Residue replacements in an antibody Fv directed at a Blastomonas protein

The target was the tail assembly chaperone E/41/14-like protein from Blastomonas: MAAQTIHRLKHPVALQFRQSDGSIRDESITELKLRRPAARDLRLVDSYGSQMVGMMIALIAALSGQEIEVIEKLDAEDFGDLSDVVSDFLPDGPKTGATG

The starting Fv comprised a heavy chain (HC) and a light chain (LC), each numbered sequentially: VH: QVQLVQSGAEVKKPGASVKVSCKASGYTYSYDEISWVRQAPGQGIEWMGWINIDDGKTNYAQKVQGRVTMTTDRSTSTAYMDLRSLRSDDTAVYYCARGLEIIIPGDDMDIKKAVWGQGTTVTVSS VL: DVVMTQSPLSLPVTLGQPASISCRSSQSLLDDDGDTELNWFQQRPGQSPRRLIYKASKRSSGVPDRFSGSGSGTDFTLKISRVEAEDVGFYYCMQDFQPHRTFGGGTKVEIK

Structure prediction before any mutation:
Amino acid sequence: MAAQTIHRLKHPVALQFRQSDGSIRDESITELKLRRPAARDLRLVDSYGSQMVGMMIALIAALSGQEIEVIEKLDAEDFGDLSDVVSDFLPDGPKTGATG
Amino acid sequence: QVQLVQSGAEVKKPGASVKVSCKASGYTYSYDEISWVRQAPGQGIEWMGWINIDDGKTNYAQKVQGRVTMTTDRSTSTAYMDLRSLRSDDTAVYYCARGLEIIIPGDDMDIKKAVWGQGTTVTVSS
Amino acid sequence: DVVMTQSPLSLPVTLGQPASISCRSSQSLLDDDGDTELNWFQQRPGQSPRRLIYKASKRSSGVPDRFSGSGSGTDFTLKISRVEAEDVGFYYCMQDFQPHRTFGGGTKVEIK
């Protein structure tokens, strides 16, 4: 089950994780690993209608395994770049062939 | 996102041991923790302990201290709970749970989420 | 250990009416950051538990807004503004102020 595209973020996302012992651990998300979508992932499009940004956030979260709230913190430049990457995974529209 | 699938039901005799597995599928963060709880028939929820997947640090409930060992195997994304010297009052459904508490500095956004396994019934009877 | 005491143990309710569950801790759950480390869990019949409320008053993602938590210090309340049939089950408070977590004894909510 191979991944996947690795996308290095131009603007890393800084996070802190609260541990059960009360300690705080710092982490910077510097890249996202996007798996190839299954048909189930593409059904997210059906859920969003005309809400294109929300749909793309949900799809990136699903394909990267990240929480939606973390994806919402991406710089707009990185979001745009990731949206382009995800678009390459999506099926092309119908092709128009030459009469032959 | 992540899903937790636990091993199947077990029937054990007093004095035996049981090892319940909890396999995570999907993406995991570096500092994930797995908690274990149990629920005896007709009873409330009892916390058993937690394990940090990254460094293996554990904390066990006093009632099971000395009889429980929690471990992880990163190569298979699986956590284990091993309970020894079983007694009839260990009969319960055992659940694993993966919790996240993420704080974004300089922002009021806190994220606290949990995903639970489906439960594993352990029956201890003579 | 922090002792968590819930009341009532059993709460028969009427559909569409409010419900209220109390929880008391044996010590303050207020941490140095000003957060109160009190959680509410719901367990529907035959299902795994799920977190409804954290930090005394914050709803977890996907939890309907008819659920609310309040309180500080040692006295806490979970409210359901309009009970629905799917709200039947057990409710537990839990403190994660200490690394050694403890749960309340539970409150059974059932439709009258």

All complexes described here were modeled, and the binding outcomes drawn from them were predictions, not measurements.

The first trial combined HC N52E, D54R and I102L and left predicted affinity about the same, so the starting design remained the parent. In CDR-H2, Glu52 hydrogen-bonded to the backbone of target Ser20 but lay near the like-charged target Asp21. HC Arg54 exchanged a salt bridge to target Arg25 for one to target Glu27 while remaining near the arginine. These gains and repulsions may have cancelled. HC Leu102, like isoleucine, rested against target Leu15 and Phe17.

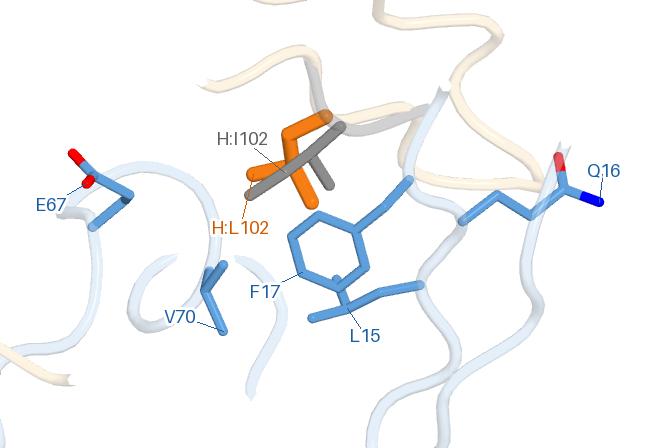
HC I102L near target Leu15 and Phe17, with the old side chain in gray, the new one in orange and target residues in blue. Only one of the repeated predictions is pictured each time, with dashes for its possible hydrogen bonds; the description keeps to bonds found in a majority of the models.

HC Y31V alone also made no appreciable difference to predicted binding and was not kept. This CDR-H1 tyrosine had touched target Phe17, Arg25 and Glu27. Valine retained the first two, suggesting that the ring contributed little.

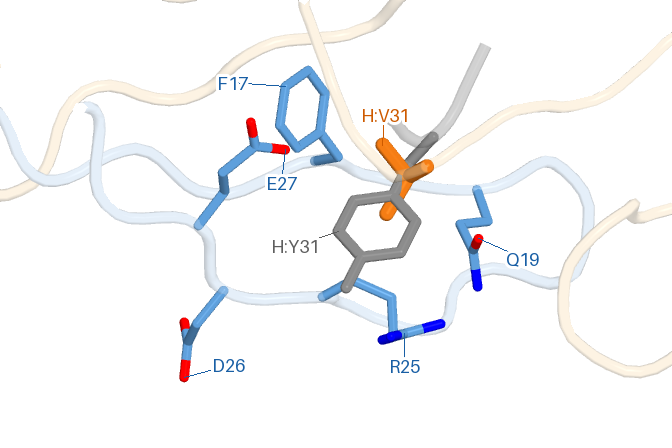
HC Y31V beside target Phe17, Arg25 and Glu27.

With HC I104L and D108Y and LC D96T, the Fv was predicted to bind far worse. Only HC Ile104, in CDR-H3, had made steady contact, with target Leu15 and Lys73. The variant could not be placed reliably on the target, leaving the cause unresolved.

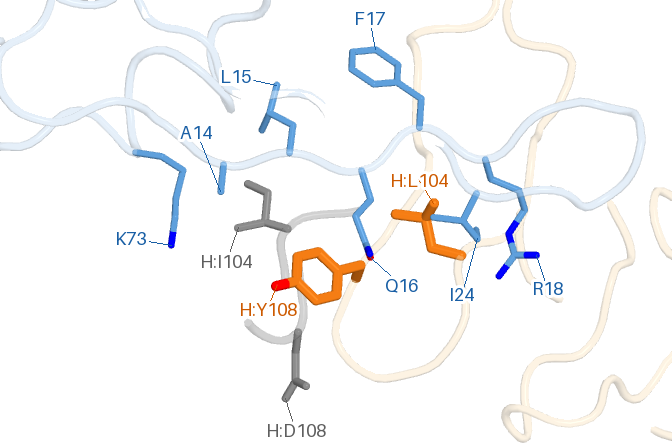
HC I104L and D108Y laid onto the parent's pose, with target Leu15, Arg18 and Lys73.

HC S30N, Y31N and M109S left predicted affinity essentially unchanged, and the parent was retained. HC Asn31 kept only the contact with target Phe17, HC position 30 stayed out of contact, and HC Ser109 lost methionine's marginal approach to target Lys73. None of the original side chains appeared essential.

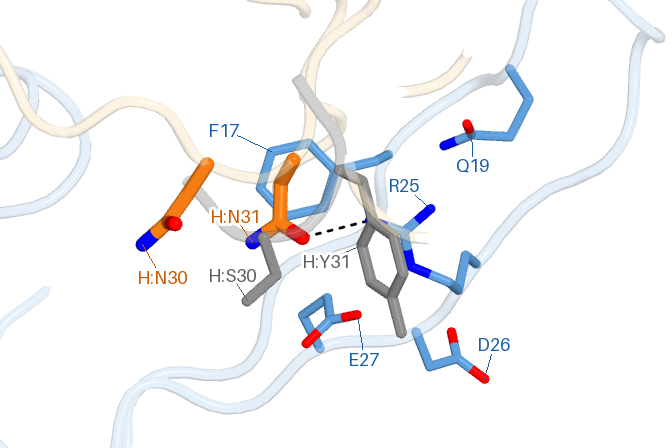
HC Y31N and S30N near target Phe17, Arg25 and Glu27.

The single replacement HC I104F was predicted to bind better, and this variant became the parent. Phenylalanine preserved the contacts with target Leu15 and Lys73 and added target Glu69 and Val70. Its broad ring probably covered the surface between strand and helix more fully than isoleucine had.

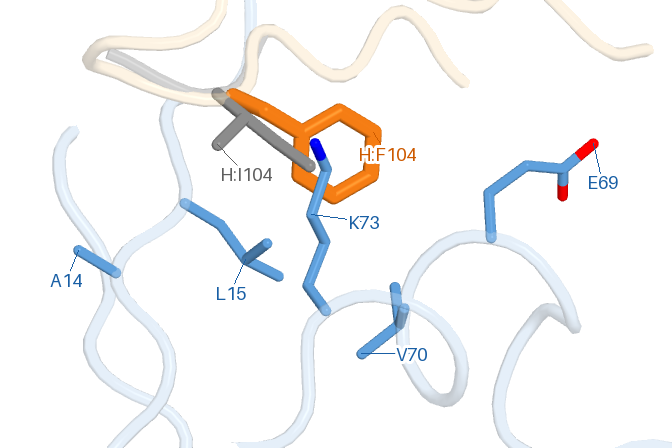
HC I104F among target Leu15, Glu69, Val70 and Lys73.

Predicted affinity was lower after HC D108Y and K112G were combined with LC R101H. Neither HC position made steady contact before or after. In CDR-L3, Arg101 had hydrogen-bonded to both the backbone and side chain of target Ser20, which the shorter histidine scarcely reached. This was a plausible cause, although LC Pro99 also lost contact with target Asp21.

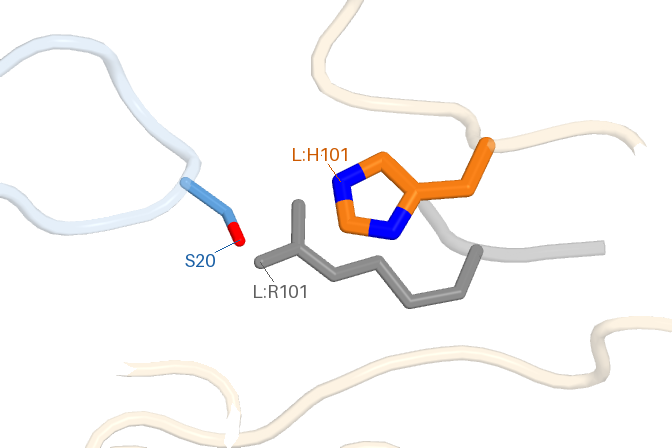
LC R101H beside target Ser20.

A variant carrying HC Y31W, I102R and F104L was predicted to bind much worse and gave no dependable complex. Arginine introduced a charge where HC Ile102 had met the hydrophobic target Leu15 and Phe17, while leucine removed the newly acquired ring. Either could have been responsible, as could the bulkier tryptophan beside target Phe17 and Arg25.

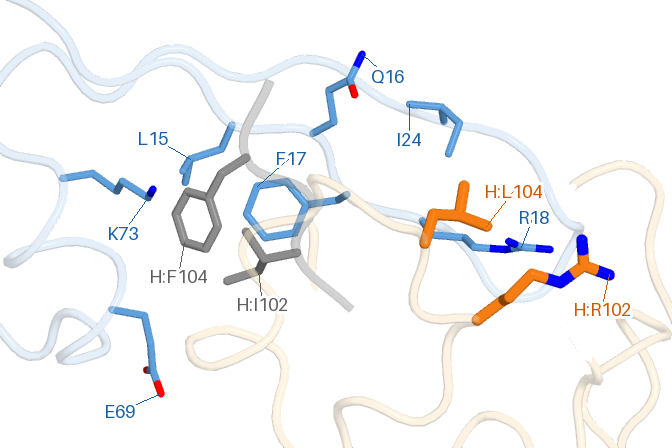
HC F104L and I102R superimposed on the parent's pose, with target Leu15, Phe17 and Lys73.

LC D96N by itself lowered predicted affinity. Neither residue at this CDR-L3 position made steady contact, so direct interactions did not explain the result. LC Pro99 lost its contact with target Asp21, perhaps reflecting a change in loop shape.

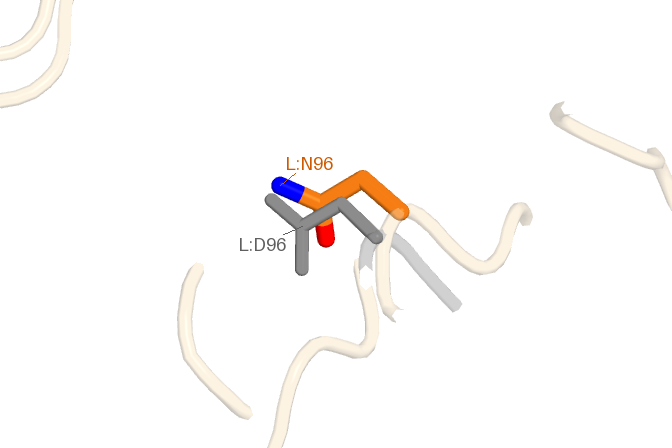
LC D96N, with no target residue near enough to be drawn.

The next trial joined HC Y27F, Y31E and I102V to LC R101L, and predicted affinity was far lower. No reliable binding geometry emerged. Leucine could not supply the hydrogen bonds that LC Arg101 had made to target Ser20, but the HC replacements, near target Gly65, Arg25 and Phe17, may also have contributed.

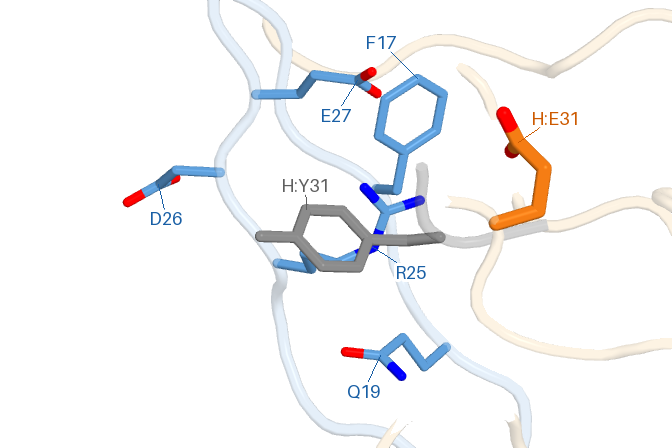
HC Y31E with target Phe17, Arg25 and Glu27.

HC Y27T, E101L and D107I were together predicted to bind far worse, and the variant's position on the target was uncertain. In the parent, HC Tyr27 had grazed target Gly65, HC Glu101 had paired with the backbone of target Arg18, and HC Asp107 had formed a salt bridge with target Lys73. Removal of that charge pair was one possible explanation.

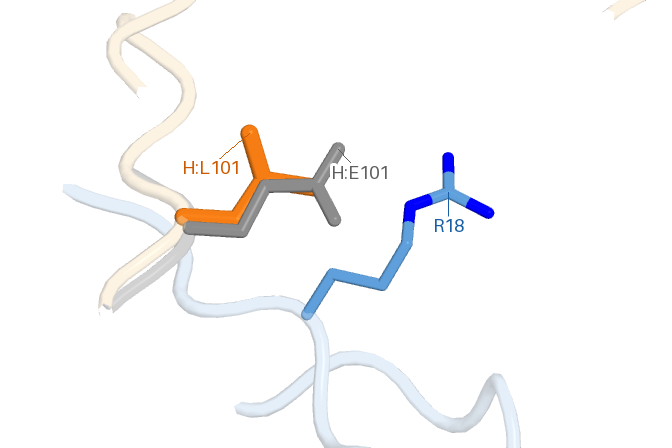
HC E101L beside target Arg18.

Much lower predicted affinity followed HC Y31K, E33A and M109Y with LC E37W. HC Glu33 had hydrogen-bonded to the backbone and side chain of target Ser20, but alanine could not, and LC Arg101 lost contacts with the same serine. HC Lys31 formed a salt bridge with target Glu27 yet approached the positive target Arg25. New packing by HC Tyr109 against target Glu69 and Lys73, and by LC Trp37 against target Arg18, apparently did not compensate.

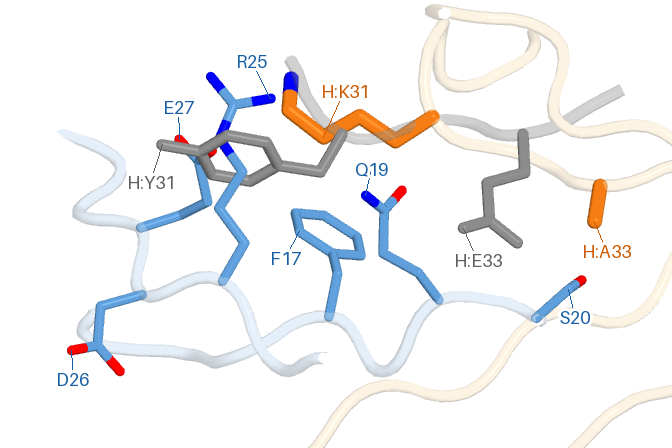
HC Y31K and E33A near target Ser20, Arg25 and Glu27.

HC S30K and Y31G with LC E37W gave higher predicted affinity, and all three were carried forward. HC Lys30, at a previously unengaged position, hydrogen-bonded through its backbone to target Glu27. HC Gly31 gave up tyrosine's packing and made a backbone hydrogen bond to target Gln19, while LC Trp37 only brushed target Arg18. HC Tyr27 gained interactions with target Glu27, Ile29 and Gly65, suggesting that CDR-H1 had settled closer. This seemingly outweighed several losses, including the salt bridge from LC Asp33 to target Arg18.

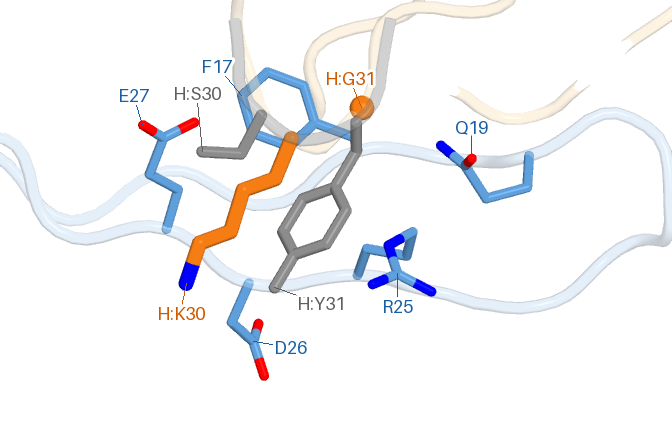
HC Y31G and S30K near target Phe17, Gln19 and Glu27.

Against this parent, HC Y27K, G31N, K57E and L100M were predicted to bind far worse. HC Lys27 merely rested against target Gly65, lacking tyrosine's hydrogen bonds and wider packing, and charge reversal at HC position 57 removed the salt bridge to target Asp21. HC Met100 contacted target Glu67 instead of Phe17. HC Asn31 gained contacts, including target Phe17 and Arg25, but these evidently did not offset the losses.

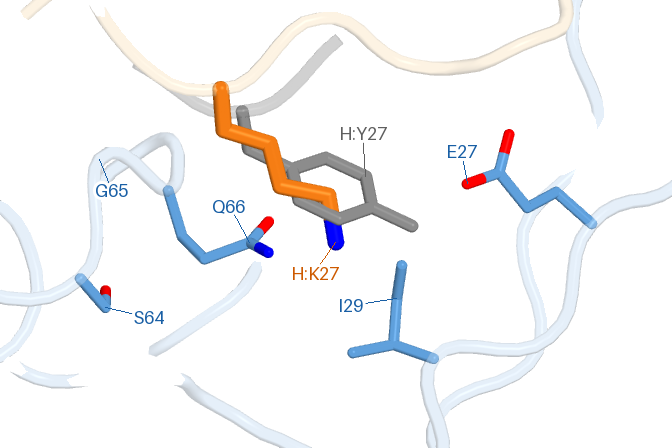
HC Y27K among target Glu27, Ile29 and Gly65.

Combining HC G31Y, E101D and D107G with LC W37L sharply lowered predicted affinity. The salt bridges from HC positions 101 and 107 to target Arg18 and Lys73 disappeared, and LC Leu37 made no steady contact. HC Tyr31 regained its packing, but HC Tyr27 lost its backbone bond to target Gly65 and HC Tyr29 left target Val70. Both losses had also accompanied HC Asn31, so a side chain here may have displaced the loop.

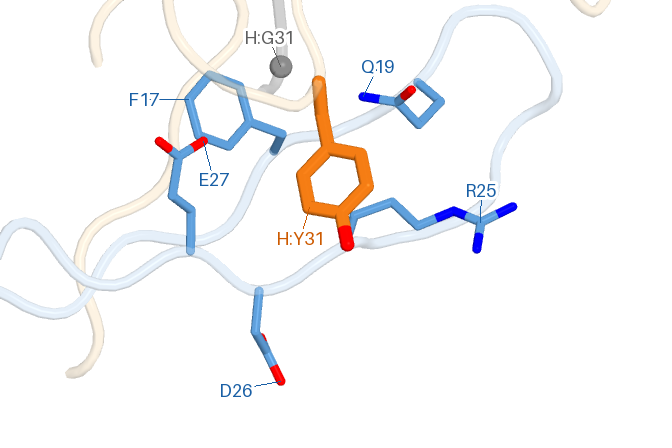
HC G31Y beside target Phe17, Arg25 and Glu27.

With HC T28I, N52Q and E101V and LC P99A, the Fv was predicted to bind better and became the parent. HC Asn52 had hydrogen-bonded to target Gln19, whereas the longer glutamine reached target Asp21 and Arg25. HC Val101 lost the salt bridge to target Arg18 but kept the backbone pairing and packing, suggesting that the charge was dispensable. HC Ile28 made no steady contact, and LC Ala99 lightly touched target Ser20. No replacement could be credited individually.

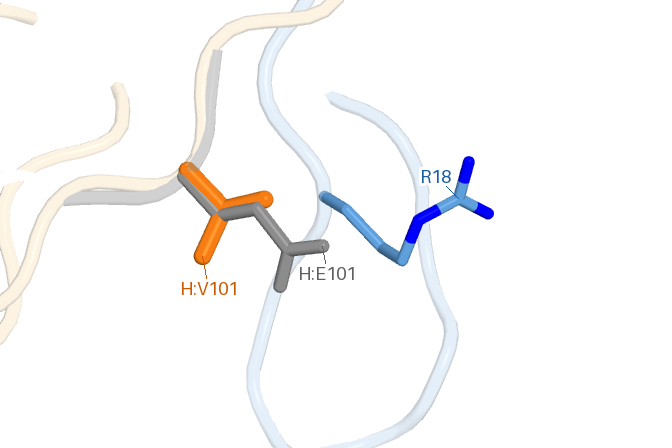
HC E101V beside target Arg18.

Predicted affinity was far lower for HC R98S, L100V and D107E. HC Val100 still met target Phe17 and HC Glu107 still paired with target Lys73, but HC Ser98 lost arginine's salt bridge to target Glu67. HC Ile103 and Asp110 also lost interactions with target Arg18, so weaker anchoring of CDR-H3 was a plausible cause.

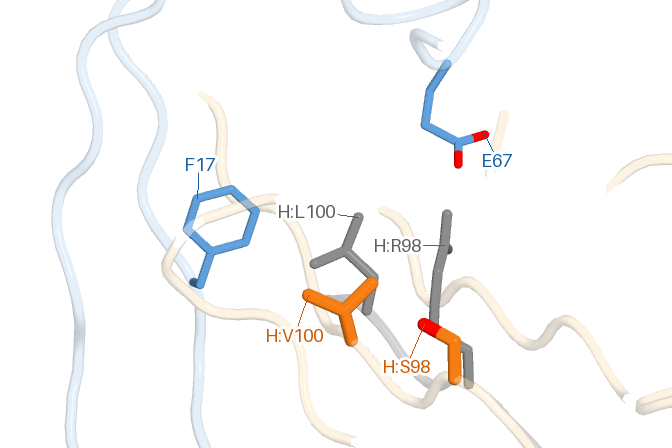
HC L100V and R98S with target Phe17 and Glu67.

The combination of HC Y27N, E33R and F104Y was predicted to bind much worse, and no trustworthy complex was obtained. It removed the extensively packed HC Tyr27 ring, reversed the charge beside target Ser20 and added a hydroxyl to the ring facing target Leu15 and Val70. These effects could not be separated.

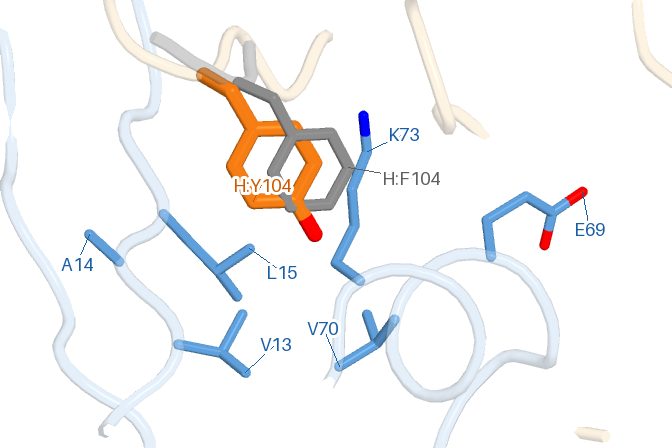
HC F104Y among target Leu15, Glu69, Val70 and Lys73.

The best design overall carried HC T28I, S30K, Y31G, N52Q, E101V and I104F with LC E37W and P99A, and was predicted to bind far better than the starting Fv.

Its sequence was: VH: QVQLVQSGAEVKKPGASVKVSCKASGYIYKGDEISWVRQAPGQGIEWMGWIQIDDGKTNYAQKVQGRVTMTTDRSTSTAYMDLRSLRSDDTAVYYCARGLVIIFPGDDMDIKKAVWGQGTTVTVSS VL: DVVMTQSPLSLPVTLGQPASISCRSSQSLLDDDGDTWLNWFQQRPGQSPRRLIYKASKRSSGVPDRFSGSGSGTDFTLKISRVEAEDVGFYYCMQDFQAHRTFGGGTKVEIK

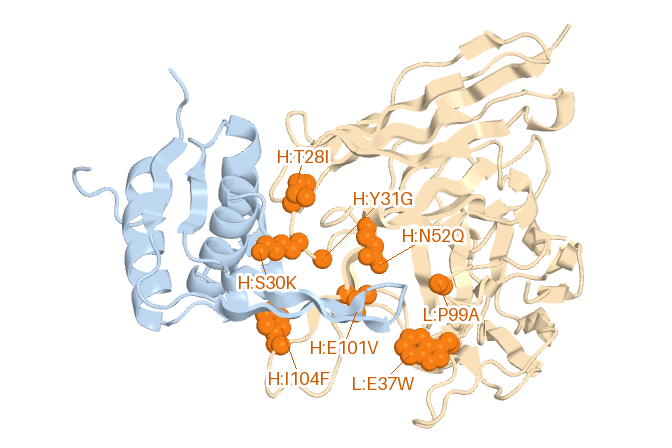
The whole final complex, with the target in pale blue, the binder in pale orange and side chains differing from the start as orange spheres.

Taken together, the predictions favored a CDR-H3 that paired its backbone with target Gln16 and Arg18 and presented hydrophobic side chains at HC positions 100 to 104. Phenylalanine at HC 104, spanning target Leu15 and the helix, was the only improvement isolated by a single replacement. In CDR-H1, the favored arrangement combined broadly packed Tyr27 and Tyr29 with Lys30 and Gly31, both bonding through their backbones.

Around this core, the predictions favored hydrogen bonds from HC Glu33 and LC Arg101 to target Ser20, and from HC Gln52 to target Asp21 and Arg25. Charges were complementary: basic HC residues 57, 98 and 113 faced target Asp21, Glu67 and Glu69, while acidic HC residues 54, 55, 107 and 110 faced target Arg25, Lys73 and Arg18. The changes to avoid, inferred mostly from combined replacements, were removing the partners of target Ser20, breaking the salt bridges at HC 57, 98 or 107, placing a charge at HC 102, losing the rings at HC 27 or 104, and replacing LC Asp96 despite its lack of direct contact.